The target is bacterial 3 beta-hydroxysteroid dehydrogenase/Delta 5-->4-isomerase.

Target sequence: MRVLIIGASGNVGGHTVHHALKAGHEVSAGARDPSKIEGEDPKLRRVETDVMKPDTLRAAVEGQDAVILTFGAPLTRQTILHAPTLCADGTANVIDAMKDAGVKRLIAMTAIGAGDSAGHGRFVFRRIIEPVLLGRIMEDRTRQEEIVRTSGLPEWVIVRPTELADRDTAPIRVIEDLEAEPEPETIAREDVGRFLVARVDGRDYDGRAVLITN

Starting minibinder: HLSEEEREELEEFLDESGMSEDELEELLERFKKAKKDGDEDELEDVMLEFLDHAKPYLRKYYFFDYADDDEY

Backbone model:
Amino acid sequence: MRVLIIGASGNVGGHTVHHALKAGHEVSAGARDPSKIEGEDPKLRRVETDVMKPDTLRAAVEGQDAVILTFGAPLTRQTILHAPTLCADGTANVIDAMKDAGVKRLIAMTAIGAGDSAGHGRFVFRRIIEPVLLGRIMEDRTRQEEIVRTSGLPEWVIVRPTELADRDTAPIRVIEDLEAEPEPETIAREDVGRFLVARVDGRDYDGRAVLITN
Amino acid sequence: HLSEEEREELEEFLDESGMSEDELEELLERFKKAKKDGDEDELEDVMLEFLDHAKPYLRKYYFFDYADDDEY
């Protein structure tokens, strides 16, 4: 299939590109600076995308079968103190471009702490890190999720990874009932990318937000 | 009343951040008070002080996927 990955120069984005190519997809790897996207593959195209510049999105979305979002606001002094708008406004712009182009399928990576996943992380995350450092970023992610849910797109899935870790790949647990499931663990970035790519063809979680962890 | 697992997580955080449990409690009380009082200057000071301590823990877990300056 033809797949656009927005945020492709990031760590999760790079793993997502790798697994999409490995699955045999035609990949448009989107970044603000496409020269930062590494690798050579006849099925790989580098495209300029800036989610805050809608004209870049129109060109990138045209003719795609699915769009995967892997971008996010970095954790900085500024984003700790002031809610960013990148995830919410950027996602709204992508959805507008998808609708204009007739592209129906969105796979949106958000994060644990967004929406009703707030307070469901590991102990240090939910009691210390999330409340002190991440409130502003999670406001943006929560708005992003609402924009996806109310988008009117016929095919979407929201994927919430737990804390990303530098670890080996392992089986992925999918948690839909946050109250009934054991506490999550960390997740390997490669496993996030692999799971996102599997949503291109897999429909098991369509119209849902799912937490993924190892 | 922390479980054994929760205690181990906290101790790892304290070790990585270089804080004692008393120092962490004091920062969290300052945060709560500043938030309740609407004291934005103190709130910002506490949040940034906490970030400086927490960075080694965050890097160990790669808590957020750090994009470079022009990722998005």

Nothing here was measured: all structures and all effects on binding are a model's predictions.

## Mutant 1

E5R+E6V+A54Q+D70H ranks worse than the starting design, which remains the template, the best design so far. V6 still lies against target F123 but cannot keep the salt bridge E6 makes to target R126, and H70 gives up the bridge from the binder's tail to target K36. These losses may outweigh removing E5's charge from beside target E185 and settling Q54 against target L133.

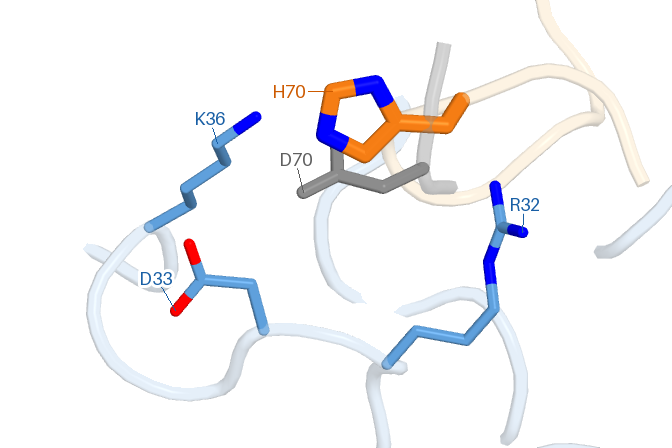
D70H near target R32, D33 and K36, with the old side chain gray, the new one orange and target residues blue. Each close-up shows one of several predicted models, with close polar atoms joined by dashes; only those that persist from model to model count as bonds in the text.

## Mutant 2

With L24K+Y57R, computed binding goes down sharply. In the template, L24 in helix 2 rests on target I128, and Y57 in helix 3 covers target V124 and I129. The mutant cannot be placed reliably, so its contacts are unknown. Charged side chains probably suit this greasy surface poorly, though either swap could be responsible.

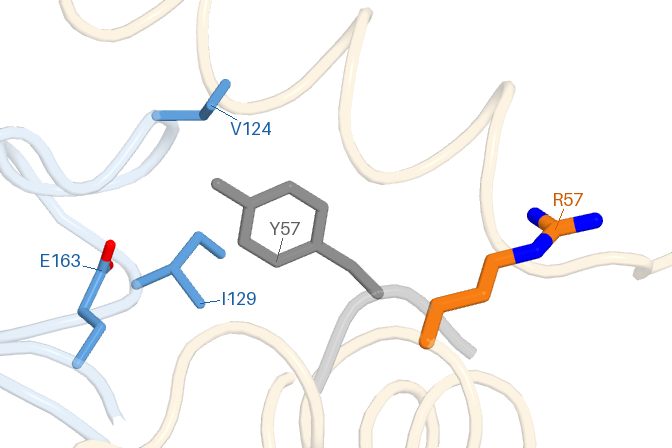
Y57R beside target V124, I129 and E163.

## Mutant 3

L48A+F64M ranks level with the template and is not kept. The smaller A48 in helix 3 still touches target R77 but no longer reaches L81. In the tail, M64 loses the phenylalanine's contact with target L75, while binder L51 picks up target T76. Neither original side chain appears essential.

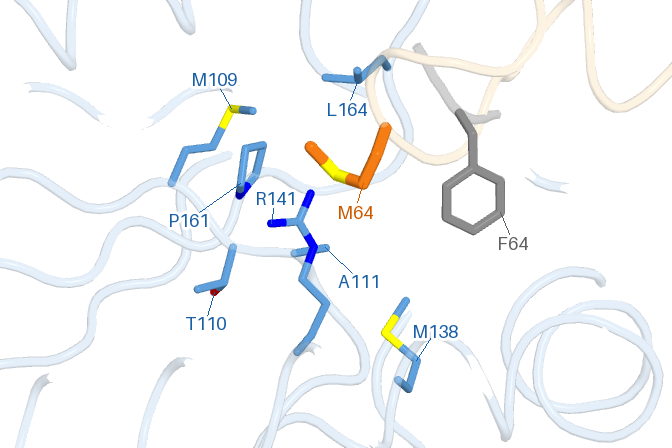
F64M with target M109, M138, R141 and L164 among the surrounding residues.

## Mutant 4

E44I+F50I+Y62F+F63G leaves the modelled interaction about as strong as before, so the template stays. I44 keeps the contact with target L81, while I50 retains only V132 from the target patch of I128, I129, V132 and L133. G63 vacates target F125 and L134, but F62 moves from target D166 and R189 onto F125 and E163. One ring may be standing in for the other.

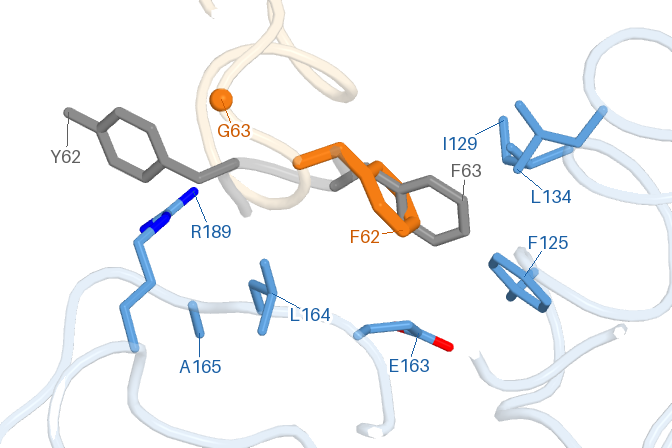
Y62F+F63G near target F125, L134, E163 and R189.

## Mutant 5

Computed binding holds steady for L48S+F64L+D65S+E71P, which is set aside. S65 loses the salt bridge to target R189, and L64 trades target L75 for L134. Backbone hydrogen bonds appear from S48 to target R77 and from P71 to target G72, with the proline also meeting target P74. The tail seems able to exchange one set of contacts for another.

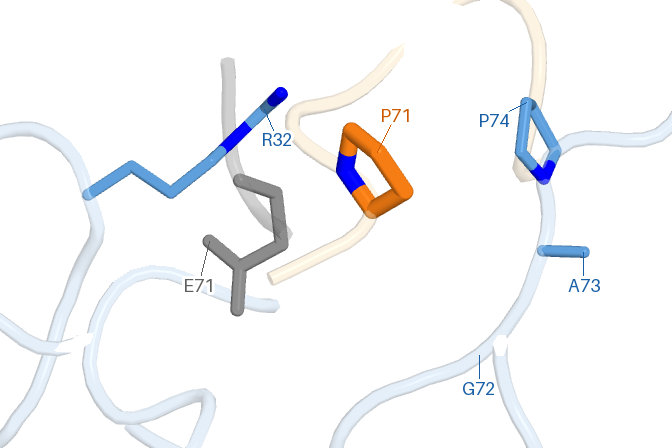
E71P near target G72, A73 and P74, with the old binder overlaid on the new pose.

## Mutant 6

E9L+L10F+E44K+Y62R is predicted to diminish binding. E9 in helix 1 forms a salt bridge with target R122 and hydrogen bonds to the backbone of target F123 and V124, none of which a leucine side chain can make. R62 also brings a positive charge close to target R189. Both are plausible costs, evidently not offset by F10 settling on target F123 and I128. K44 still touches target L81.

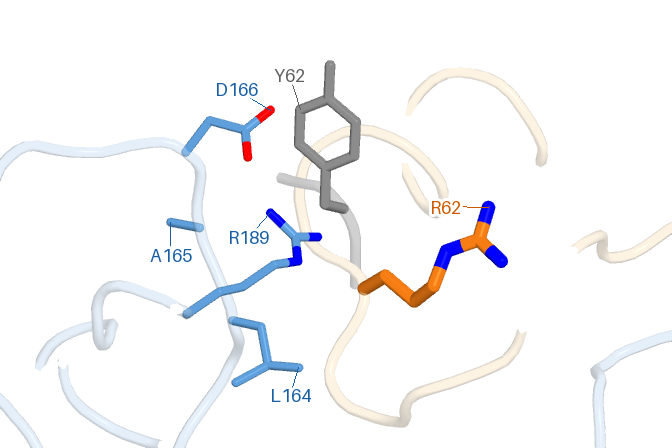
Y62R near target D166 and R189.

## Mutant 7

L10I+Y72F makes no real difference to the ranking and is dropped. I10 sits more firmly on target F123 and V124 than the leucine does. At the binder's C-terminus, F72 lets go of target P74 and L86 and loses the backbone hydrogen bond to target R32. Either the changes cancel or neither matters much.

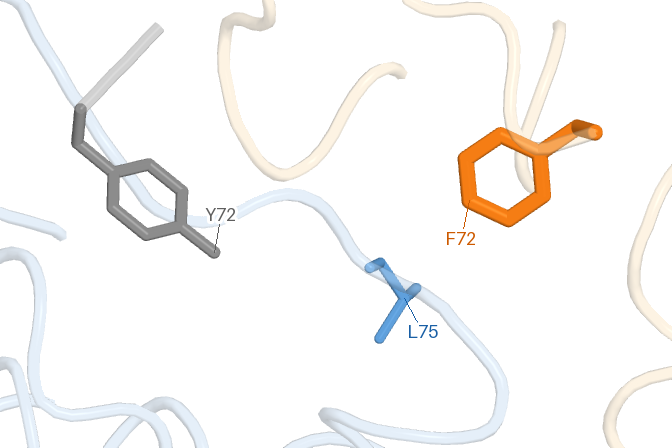
Y72F and target L75, with the old binder overlaid on the new pose.

## Mutant 8

L2V+F63Y is expected to bind about as well as the template, which stays. The shorter V2 only grazes target F123, and Y63 leaves target F125 and L134 without finding a lasting partner. The binder also shifts on the target. The contacts do not explain why these losses cost so little.

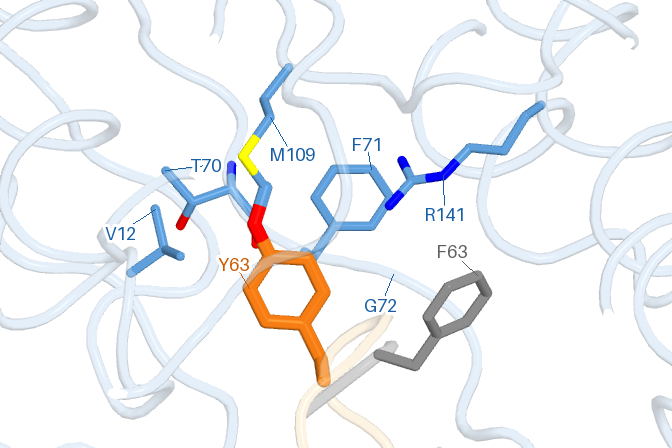
F63Y near target F71, M109 and R141, with the old binder overlaid on the new pose.

## Mutant 9

F50I+Y66F is predicted to boost binding and becomes the template. Y66 in the tail has no stable partner, whereas F66, lacking the hydroxyl, rests on target L75, a suitably nonpolar neighbor. I50 again narrows its contacts to target V132. Since F50I also appears in the neutral mutant 4, Y66F is the more tempting explanation, but neither swap is tested alone.

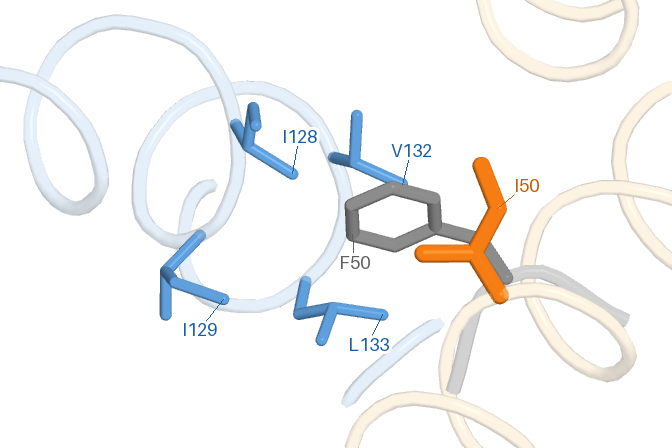
F50I beside target I128, I129, V132 and L133.

## Mutant 10

The modelled interaction gets much weaker with E9K+A54L+F63V+F66V. K9 loses the salt bridge to target R122 and the hydrogen bond to the backbone of target F123, and its charge now matches the arginine's. V63 no longer covers target F125 and E163, V66 scarcely reaches target L75, and L54 adds little. Position 63 has tolerated even glycine, so positions 9 and 66 are the likelier culprits.

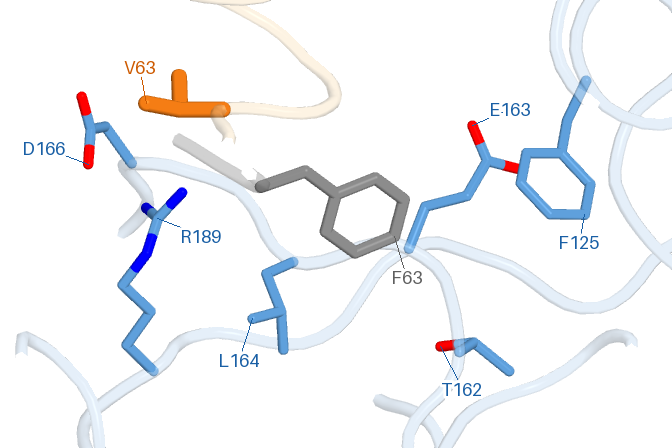
F63V near target F125, E163 and L164.

## Mutant 11

L2W+F13M+L51M+F63L is expected to be a weaker binder. W2 keeps the contact with target F123, but the other swaps all cover less of the target: M13 in helix 1 loses I128, M51 in helix 3 loses L75 and L133, and L63 retains only F125. Binder L24 also comes off target I128. The new side chains are all hydrophobic, which suggests that shape matters too.

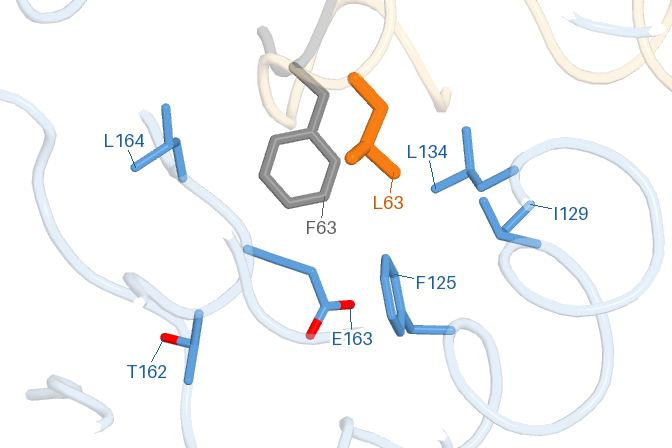
F63L near target F125, E163 and L164.

## Mutant 12

E6V+F13V+F31Q+Y57S ranks far worse, and no trustworthy pose emerges. The swaps remove the acid that pairs with target R126, along with the rings that cover target V124 and I128 (F13), V132 (F31) and V124 again (Y57). Smaller or polar replacements probably leave this nonpolar stretch poorly covered, though their separate costs are unknown.

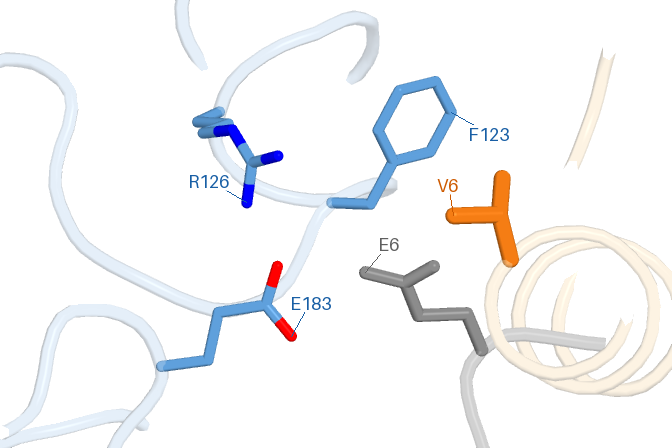
E6V near target F123, R126 and E183.

## Mutant 13

Computed binding goes up with E6D+E9N+Y62F+A67V, and this mutant is the new template. The shorter D6 keeps target F123 and the salt bridge to R126 while no longer sitting close to the like charge of target E183. N9 gives up the bridge to target R122, but its amide hydrogen-bonds to the backbone of target F123 and V124, and binder Y57 now bonds to R122.

F62 leaves target R189 for F125 and E163, taking over from binder F63, while V67 only brushes target P74. Less repulsion with preserved hydrogen bonding could explain the gain, but no swap is isolated.

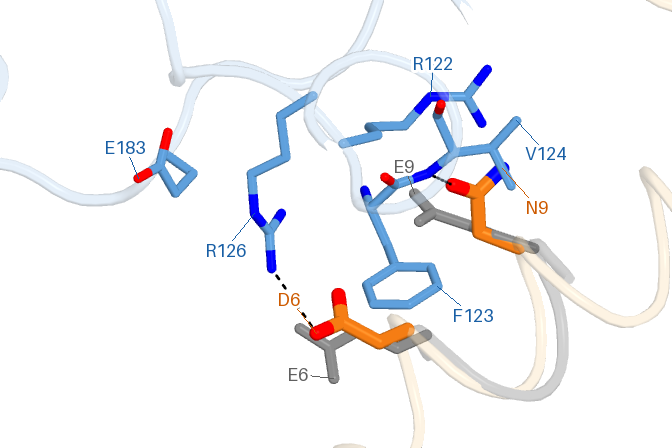
E9N+E6D near target R122, F123, V124, R126 and E183.

## Mutant 14

For E5K+F13E+L28I+F62H, computed binding falls steeply and the pose moves. E13 hydrogen-bonds to the backbone of target F123 and V124 but loses I128. Meanwhile binder N9 loses its bond to F123, and D6 parts from target F123 and R126. H62 leaves target F125 to bond with R189, I28 touches target R127 and I128, and K5 has no regular partner. An acid at position 13 may pull helix 1 out of place, at a cost the new hydrogen bonds do not repay.

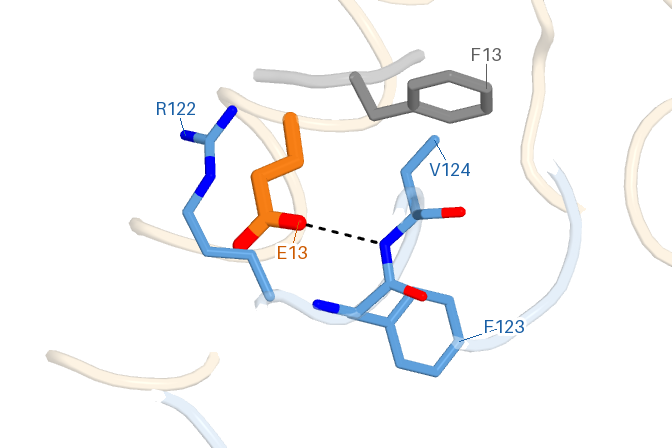
F13E near target R122, F123 and V124, with the old binder overlaid on the new pose.

## Mutant 15

N9V+I50Y+L51V+Y61E is expected to be a much weaker binder, and its placement is too uncertain to read contacts from. Valine cannot reproduce N9's side-chain hydrogen bonds. Y50 adds bulk where isoleucine meets target V132 and L133, V51 shortens the reach toward target I80 and L133, and E61 removes a ring lying on target R122, A165 and T186. Any of these could contribute.

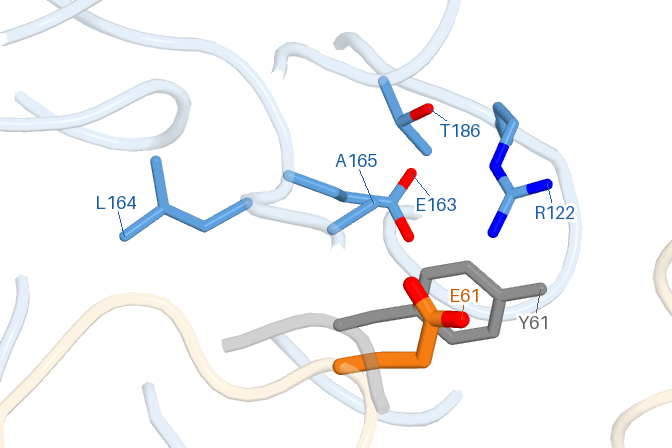
Y61E near target R122, A165 and T186.

## What the target wants

The best design is mutant 13, which ranks better than the start and has a confidently predicted interface. It carries E6D+E9N+F50I+Y62F+Y66F+A67V.

Final sequence: HLSEEDRENLEEFLDESGMSEDELEELLERFKKAKKDGDEDELEDVMLEILDHAKPYLRKYFFFDFVDDDEY

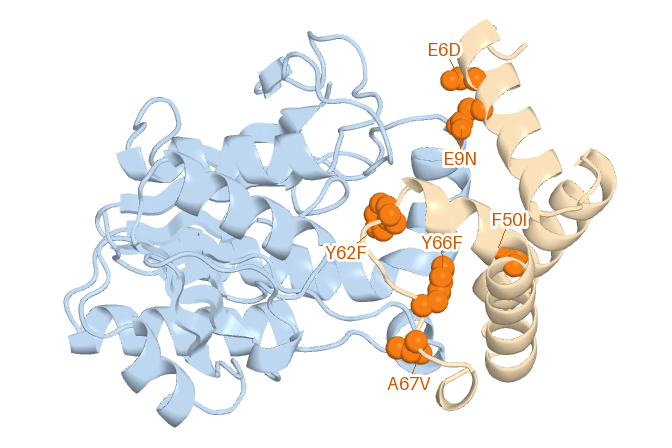
The final complex, with the target pale blue, the binder pale orange and side chains that differ from the start as orange spheres.

Every mutant combines swaps, so preferences at single positions are inferences. The predictions favor hydrophobic cover over target F123, V124, I128, I129, V132 and L133, and over nearby I80. The binder supplies it through aromatic F13, F31 and Y57 and aliphatic L24, I50, L51 and L58. Every mutant that alters position 13, 51 or 57 ranks worse.

In helix 1, the predictions favor an acid at position 6 to pair with target R126, and asparagine or glutamate at position 9 to hydrogen-bond with the backbone of target F123 and V124. Further along the binder, they favor keeping Y61 against target A165 and T186, with phenylalanine at 62 for target F125 and at 66 for target L75. Positions 48, 63 to 65, 71 and 72 appear more forgiving.

The swaps to avoid, on these predictions, are charged or small side chains on the hydrophobic patch, valine at position 6, nonpolar or positive residues at position 9, and arginine at position 62 beside target R189.